Client: Which surface of the target does the binder cover? The target is the Roadblock/LAMTOR2 domain-containing protein of Candidatus Nitrosotenuis uzonensis, possibly just one domain of it: MLMSVSLERTQEISFLCKNLLSIEKIICASVVNNRGKIIESEFKNNILNLSDTELEMLYMQRALQTSMIKELDCKLGKWSYTITDRDFIVEIIIPFDDGMIFIAAESGIKIHNLIPQIHEIIDASIDIETKESVSC

The starting design is an 83-residue minibinder: MHYRIIVEMDDKDAFSPDELREIVYEAIVNAIFEQLGLEVIEGDLEPEDNDDPDVVEYYFAADLRDEDGNEQFMDGDVFVRKN

The predicted pose of the binder on its target:
């Protein structure tokens, strides 16, 4: 039996997170899989003030939410993003691969101006191969 | 750390699904050690559906340890195909 294994690191996800932080007011950007595990994460500051346990719980809750929202895509159309507006931060969640991109931004930002910038960076940082999400 | 993992083997169709998964998992663990110098502490290889009968797809996820004892997470999309 002849076998070979090729390990290719996908630098695109790291660049995506770093490039998202180039947007003013964005505090962190994380790519999280459907199990709530962090694939890559970049922070400007540790301003979220969450313990490791609290952050893990947050990502697991958001991963479950993401999976539940996606279940209705074939009937309601593809989910674009979710925004949670808080006193101190704004959470922005965008579907990505089997999971999500989690973005935290400073409160008071004009969110409708931010979303197009985020999408532009995603498109520039990651090759978009297919629209497979419509196949239900 | 996210990876694209390509496994090429000459006899992939000669194995049952359970046998193939075990062979592929061990090959990935060995490659991670040999190519990256990282030890897999705990890992999993989950079958994925796909339409191409010539390719078997898995999702790999594992906790790794470097030689200094630091732990990190790795996952990857695994594509098994014939040489």
């Amino acid at each position: 039996m002849l076998m070979s294994v090729s390990l290719e690191r996908t630098q695109e996800i790291s660049f995506l997170c770093k490039n998202l932080l180039s947007i003013e007011k964005i505090i962190c950007a994380s790519v999280v899989n459907n199990r709530g595990k962090i694939i890559e994460s970049e922070f400007k500051n540790n301003i979220l003030n969450l313990s490791d346990t609290e952050l893990e719980m947050l990502y697991m809750q958001r991963a479950l939410q993401t999976s539940m929202i996606k279940e209705l895509d074939c009937k309601l159309g593809k989910w674009s993003y979710t925004i949670t507006d808080r006193d101190f931060i704004v959470e922005i969640i965008i579907p990505f691969d089997d999971g999500m991109i989690f973005i935290a931004a400073e409160s008071g930002i004009k969110i409708h101006n931010l979303i197009p910038q985020i999408h532009e960076i995603i498109d520039a940082s990651i090759d978009i191969e297919t629209k497979e999400s419509v196949s239900c | 750390m996210h990876y694209r993992i390509i496994v090429e083997m000459d006899d992939k169709d000669a194995f049952s699904p359970d046998e193939l998964r075990e062979i592929v998992y061990e090959a990935i663990v060995n490659a991670i050690f040999e190519q990256l110098g990282l030890e897999v502490i705990e890992g999993d290889l989950e079958p994925e559906d796909n339409d191409d009968p010539d390719v078997v797809e898995y999702y790999f996820a594992a906790d790794l340890r470097d030689e200094d004892g630091n732990e990190q997470f790795m996952d990857g999309d695994v594509f098994v195909r014939k040489n």

Consultant: It covers the target's N-terminal strand and a neighboring patch that includes Asn33, Lys37 and Ile39. The binder's first strand pairs with that target strand through backbone hydrogen bonds, and its helix lies against target Met3, Val5 and Leu7. All structures and outcomes here are computed, with no measurement behind them. Every candidate changes the binder and is compared with the reference, the best design so far.

Client: What does Leu36Val do, in the binder's helix?

Consultant: It comes out level with the starting design in the prediction. Leu36 rests against target Leu7, which the shorter valine only grazes. That contact seems to contribute little, and leucine stays.

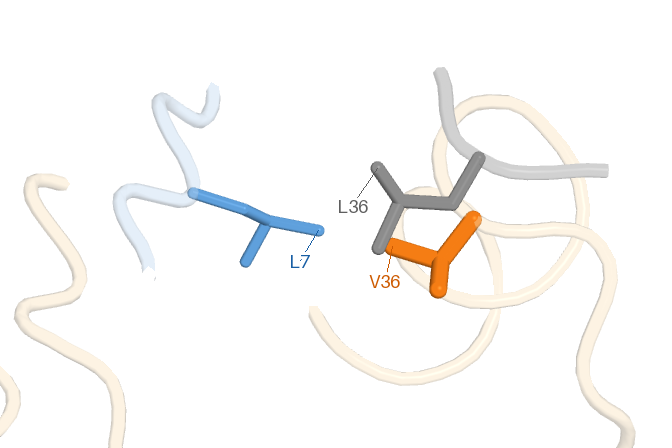
Leu36Val beside target Leu7, with the old side chain gray, the new one orange and target residues blue. Each close-up shows one of several predicted models, with close polar atoms joined by dashes; the text counts only contacts that most of the models share.

Client: How about Ala31Phe, Gln35Trp and Phe73Tyr together?

Consultant: That candidate comes out behind in the prediction. In the reference, Ala31 touches target Val5, Gln35 hydrogen-bonds to that valine's backbone and leans on target Leu7, and Phe73 meets target Lys37. The candidate has no reliable placement. Large rings on the helix may crowd the target strand, but no single change can be blamed.

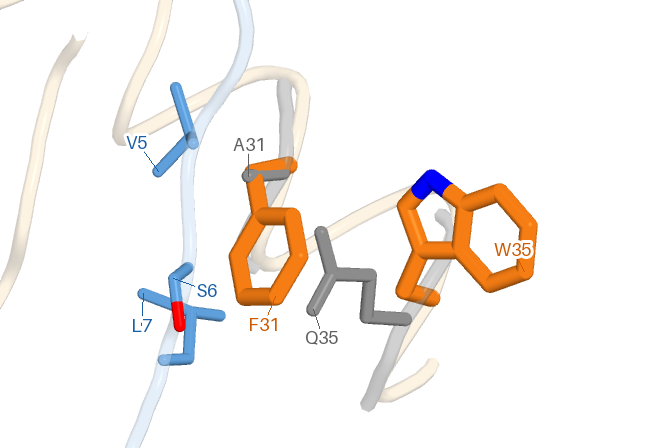
Ala31Phe and Gln35Trp laid onto the reference pose, near target Val5, Ser6 and Leu7.

Client: And Glu8Ala, on the binder's first strand?

Consultant: The prediction shows no real difference. Alanine keeps the backbone hydrogen bond to target Ser4, which needs no particular side chain. Binder Asp10 and Ile23 lose some contacts at the target's N-terminal tip, at no evident cost. Glu8 remains.

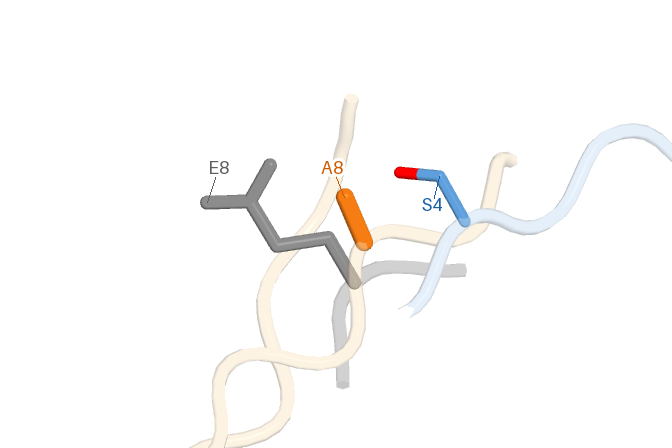
Glu8Ala opposite target Ser4.

Client: What about His2Tyr with Glu26Asp?

Consultant: They finish about even with the reference. His2 hydrogen-bonds to target Thr10 and nestles against it, Ile13 and Ile39, while Glu26 in the helix has no lasting target contact. The candidate's position is uncertain, so I can't say whether tyrosine takes over histidine's role. Neither change is kept.

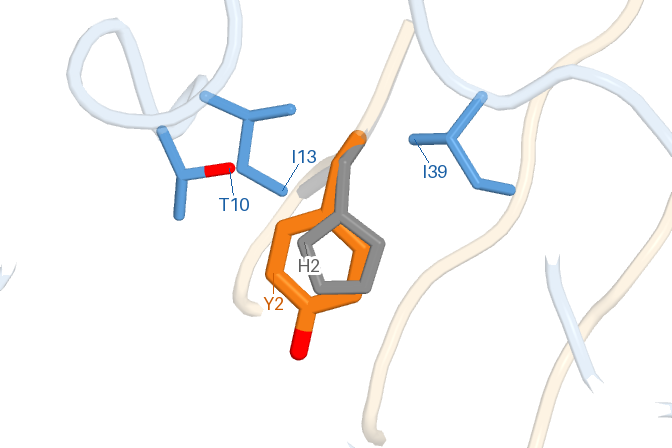
His2Tyr overlaid on the reference pose, with target Thr10, Ile13 and Ile39.

Client: Does Leu36Ile alter anything?

Consultant: It ties in the prediction and is not adopted. Isoleucine is as hydrophobic as leucine but branches closer to the backbone. Without a dependable model of the complex, its contact with target Leu7 is unknown.

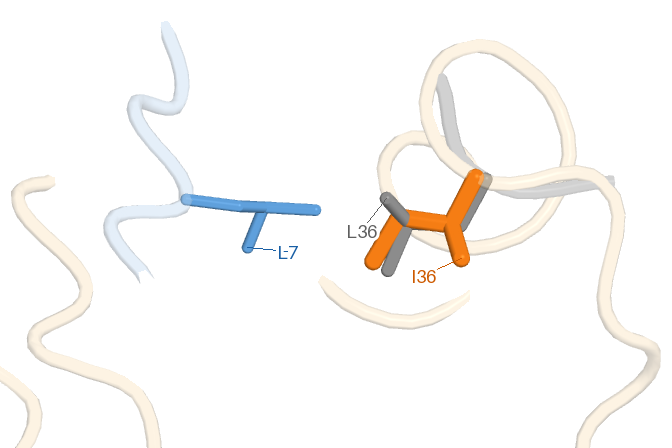
Leu36Ile superimposed on the reference pose beside target Leu7.

Client: What happens with Phe73Leu, on the binder's fourth strand?

Consultant: It comes out neither ahead nor behind. The phenylalanine ring lies against target Lys37, whose long hydrocarbon stem suits a nonpolar neighbor. Leucine might serve similarly, but the pose is too doubtful to tell, and the reference stands.

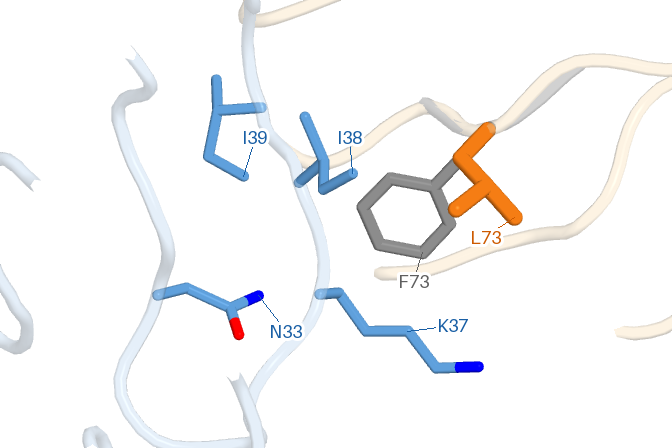
Phe73Leu set on the reference pose, near target Asn33, Lys37, Ile38 and Ile39.

Client: And Ile23Val plus Asp75Leu?

Consultant: The predicted result is essentially unchanged. Ile23, in the helix, contacts target Met1 and Met3, while Asp75, on the fourth strand, just brushes target Asn33 and Ile39. The changes trim one side chain and remove the other's charge, but the new contacts can't be read with confidence. Both are dropped.

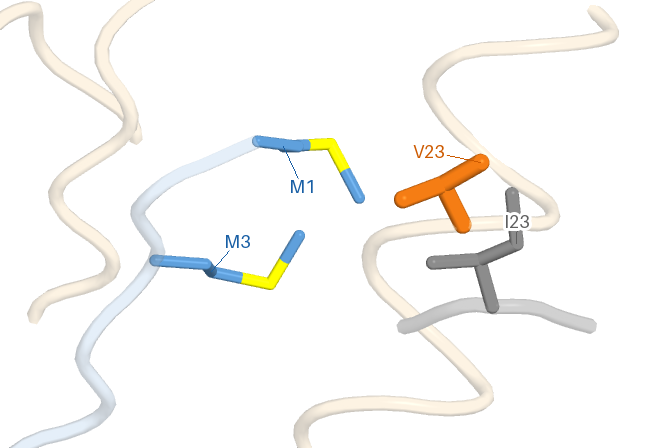
Ile23Val near target Met1 and Met3.

Client: How do Ile5Arg and Phe73Ile fare?

Consultant: The prediction puts them behind, with no trustworthy pose. Ile5, on the first strand, sits against target Leu7, and Phe73 against target Lys37. A charged arginine is plausibly a poor partner for leucine, though the loss of the ring at 73 could also contribute.

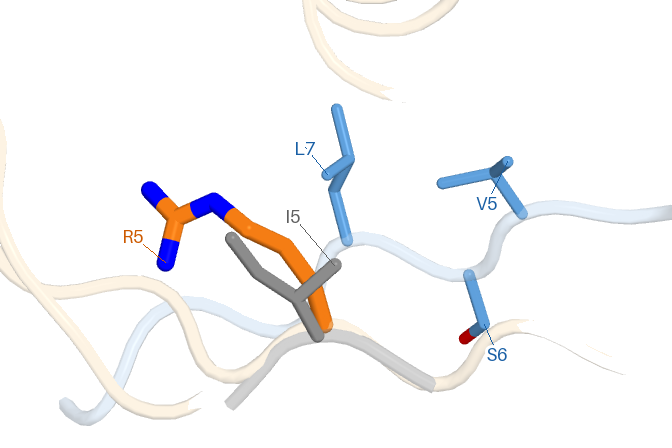
Ile5Arg placed on the reference pose beside target Val5, Ser6 and Leu7.

Client: What of Arg4His with Ala31Met?

Consultant: This pair comes out level. Histidine preserves the backbone bond to target Glu8, and methionine reaches target Leu7 as well as Val5. Binder Gln35 shifts its hydrogen bond from the backbone of target Val5 to that of Leu7, binder Ala27 meets target Met3, and binder Asp63 forms a salt bridge with target Lys37. The added contacts bring no predicted gain, so the starting design is still the reference.

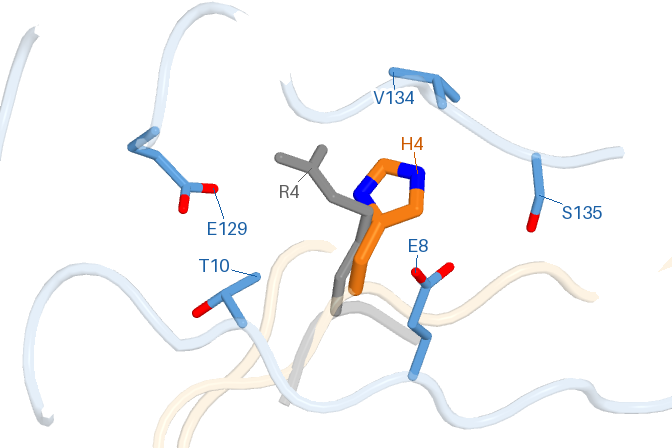
Arg4His with target Glu8, Thr10, Glu129, Val134 and Ser135.

Client: Suppose we combine Ile6Glu, Tyr59Arg and Phe73Tyr?

Consultant: That comes out ahead in the prediction and becomes the reference. On the binder's third strand, Tyr59's hydrogen bond to target Asn33 gives way to salt bridges from Arg59 to target Asp97 and Asp98, a natural match of charges. Tyr73, with its added hydroxyl, now hydrogen-bonds to Asn33 and contacts target Ile39 as well as Lys37. Glu6 keeps the backbone bond to target Ser6. Binder His2 also gains a hydrogen bond to target Thr10, and binder Asp63 pairs with Lys37. The credit belongs to the changes as a group.

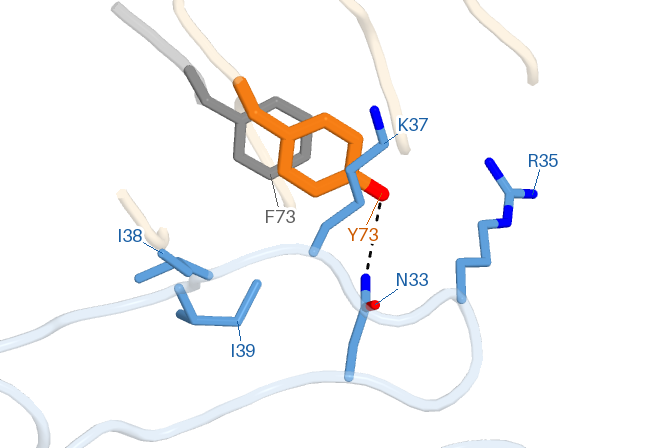
Phe73Tyr among target Asn33, Arg35, Lys37, Ile38 and Ile39.

Client: What does Ile32Trp do to that design?

Consultant: It falls far behind in the prediction. Ile32, in the helix, makes only glancing contact with target Leu7, and with tryptophan no convincing complex emerges. The bulky ring probably doesn't fit, either against the target or within the binder's own core.

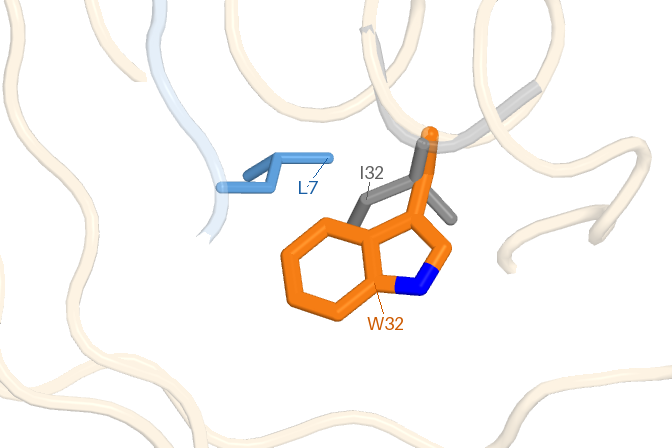
Ile32Trp laid over the reference pose next to target Leu7.

Client: And Met1Pro with Ala27Trp?

Consultant: They come out behind by a wide margin, and the placement is unresolved. Binder Met1 lies against target Arg9 and shares a backbone hydrogen bond with target Ile39, while Ala27 in the helix skims target Met3 and Val5. Proline restricts the backbone and tryptophan demands far more room than alanine, so either could be responsible.

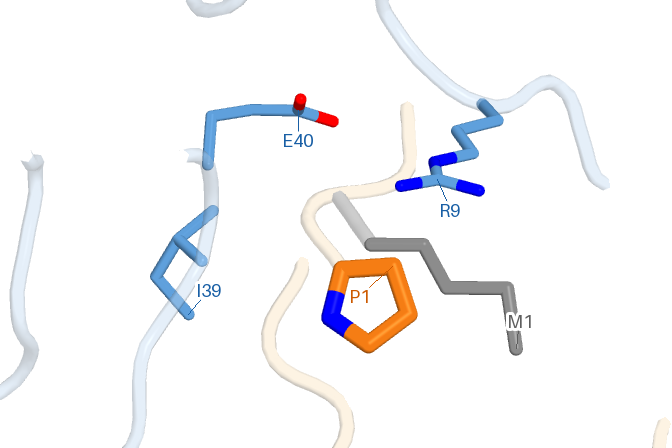
Met1Pro near target Arg9, Ile39 and Glu40.

Client: How about Ile5Val, Glu6Ile and Tyr73Phe?

Consultant: This candidate trails the reference, and its contacts are uncertain. Valine shortens the side chain facing target Leu7, isoleucine replaces the glutamate opposite target Ser6, and phenylalanine has no hydroxyl to offer target Asn33. Arg59 is still present, so it evidently can't secure the advantage against these combined changes.

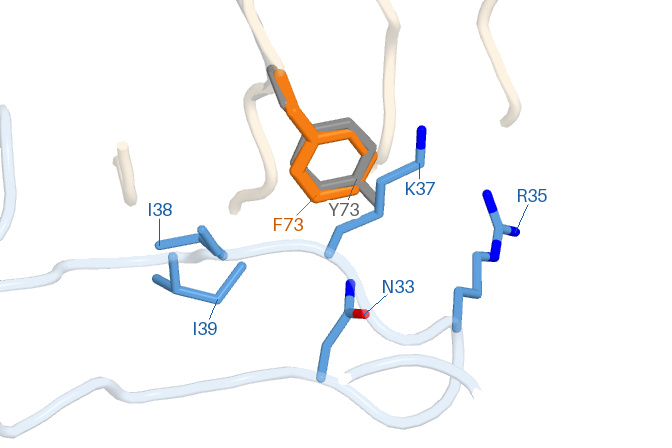
Tyr73Phe mapped onto the reference pose, with target Asn33, Arg35, Lys37, Ile38 and Ile39.

Client: What comes of Tyr3Asn and Val7Leu, both on the first strand?

Consultant: The prediction leaves them well behind. Tyr3 spreads over target Leu7, Glu8 and Arg9, and Val7 fits against target Met3 and Val5. Asparagine gives up the broad ring, and leucine is larger and less suited to a strand than valine. Either might disturb the pairing, but there is no firm pose to check.

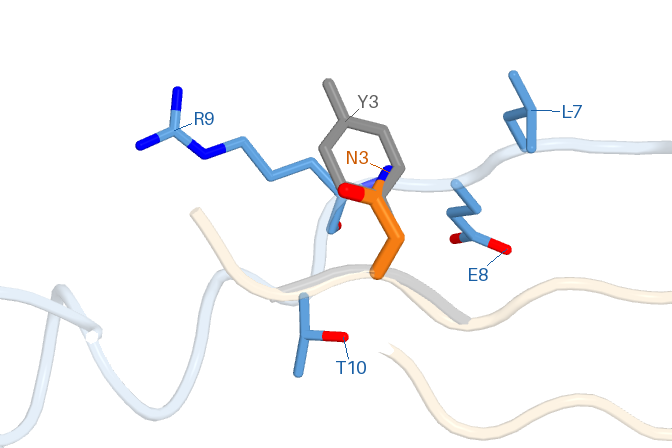
Tyr3Asn overlaid on the reference pose across target Leu7, Glu8, Arg9 and Thr10.

Client: And Glu6Thr with Arg59Tyr?

Consultant: They come out behind. Threonine retains the backbone bond to target Ser6, but Tyr59 finds no stable partner, and the salt bridges to target Asp97 and Asp98 disappear. Binder His2 also loses a hydrogen bond to target Thr10, and binder Asp75 its contact with target Ile39. That suggests the arginine matters, although the change at 6 prevents a clean test.

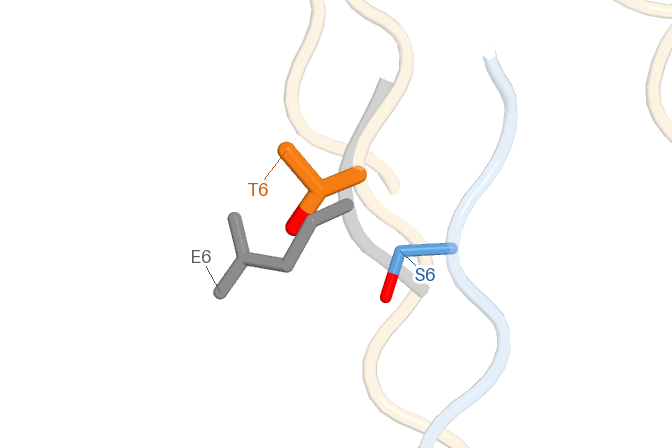
Glu6Thr opposite target Ser6.

Client: Where do Arg4Asn and Asp75Phe land?

Consultant: Behind the reference in the prediction. Asn4 holds the backbone bond to target Glu8 and adds contact with target Thr10, while Phe75 touches target Ile39 as aspartate does. The salt bridge between binder Asp63 and target Lys37 is lost, but these contacts don't clearly explain the drop.

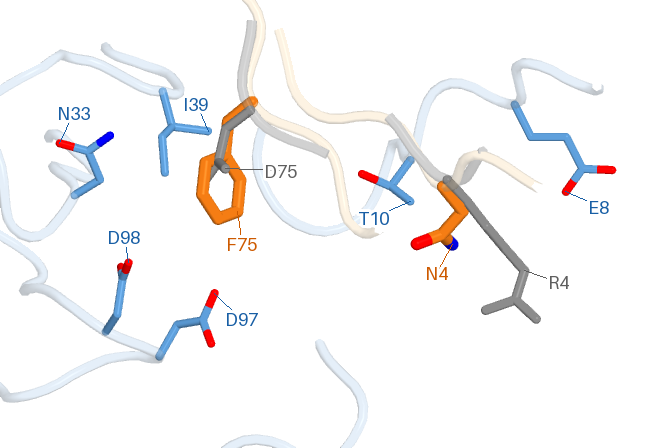
Arg4Asn and Asp75Phe with target Glu8, Thr10, Asn33, Ile39, Asp97 and Asp98.

Client: What about Tyr3Leu together with Asp63Phe?

Consultant: The candidate comes out far behind, with no credible docking arrangement. It removes the ring covering target Leu7, Glu8 and Arg9, and the third-strand charge that pairs with target Lys37. Both replacements of Tyr3 accompany large losses, which points to the tyrosine, though neither is made alone.

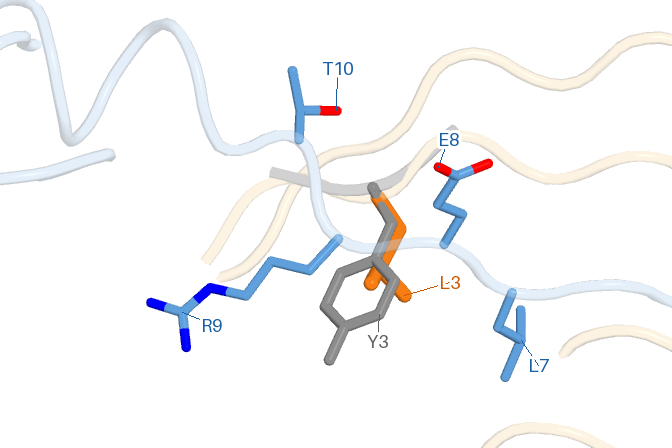
Tyr3Leu superimposed on the reference pose by target Leu7, Glu8, Arg9 and Thr10.

Client: And Ala31Ile with Asp75Asn?

Consultant: These come out ahead in the prediction, and both join the reference. Ile31 offers more hydrophobic surface to target Val5 and Leu7, which Ala31 already touches in the preceding design. Asn75 keeps contact with target Ile39 and adds a hydrogen bond to target Asn33; shedding a negative charge near target Asp98 may also help. Binder Met9 gains contact with target Met1, and binder Ile32 with Leu7. The gain comes despite binder Gln35 losing its contacts and binder Asp63 its salt bridge, and it can't be assigned to either change alone.

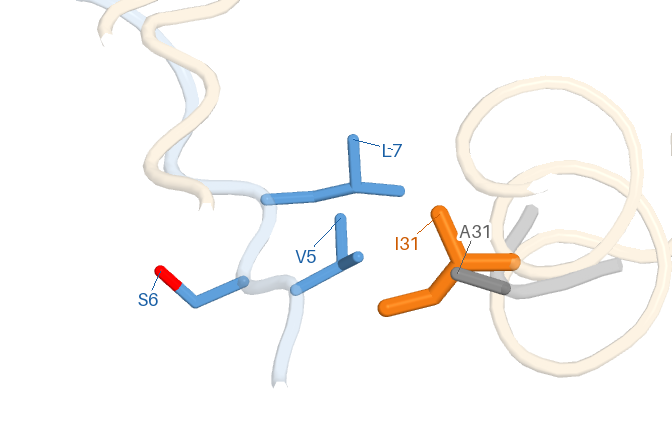
Ala31Ile against target Val5, Ser6 and Leu7.

Client: What does Glu48Gln do, in a binder loop?

Consultant: The prediction puts it ahead, so it is carried forward. Neither side chain holds a consistent contact with the target, so the contacts don't explain it. Removing a charge from an acidic loop might act indirectly.

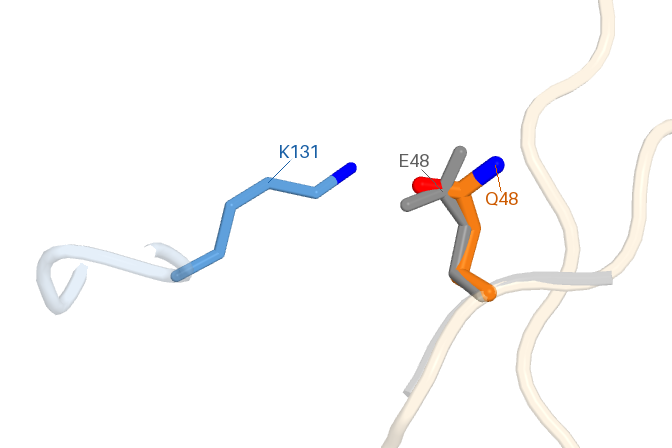
Glu48Gln shown with target Lys131.

Client: Which design is best overall?

Consultant: The one carrying Ile6Glu, Ala31Ile, Glu48Gln, Tyr59Arg, Phe73Tyr and Asp75Asn. It comes out far ahead of the start in the prediction, with a confidently modelled interface. Its sequence is: MHYRIEVEMDDKDAFSPDELREIVYEAIVNIIFEQLGLEVIEGDLEPQDNDDPDVVEYRFAADLRDEDGNEQYMNGDVFVRKN

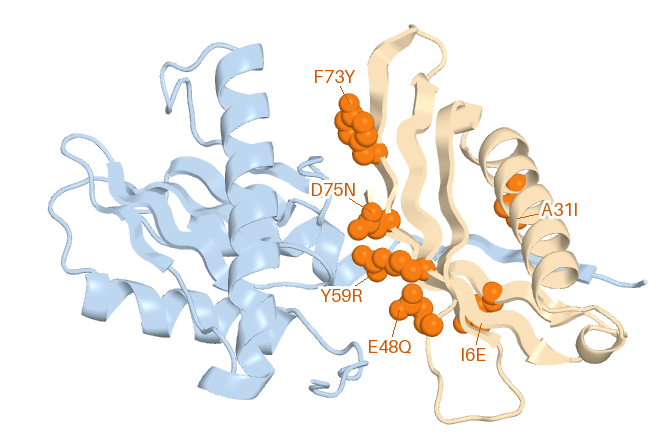
The final complex, with the target pale blue, the binder pale orange and side chains that differ from the start as orange spheres.

Client: So what does this target want from a binder?

Consultant: The predictions favor a strand that pairs with the target's N-terminal stretch, through backbone bonds from binder positions 2, 4, 6, 8 and 10. The intervening side chains supply the packing: aromatic Tyr3 over target Leu7, Glu8 and Arg9, and hydrophobic Ile5, Val7 and Met9 along target Leu7, Val5 and Met3. Medium-sized hydrophobic residues on the helix, such as Ile31 and Ile32, cover the same stretch, while position 36 tolerates valine or isoleucine.

Beside that strand, the predictions favor complementary charges and hydrogen bonds. In the final model, binder Arg59 pairs with target Asp97 and Asp98, neutral Asn75 hydrogen-bonds to target Asn33 and Asp98, and Tyr73 rests on target Lys37. Binder Asp44 and Asp77 form salt bridges with target Arg35 and Lys131, respectively, though neither is varied. Glutamine is preferred over glutamate at binder position 48.

The clearest thing to avoid is tryptophan at binder position 32. On weaker evidence, from combined changes, the predictions also disfavor large rings at 27, 31 and 35, proline at 1, a positive charge at 5, leucine at 7, and giving up Tyr3 or Arg59.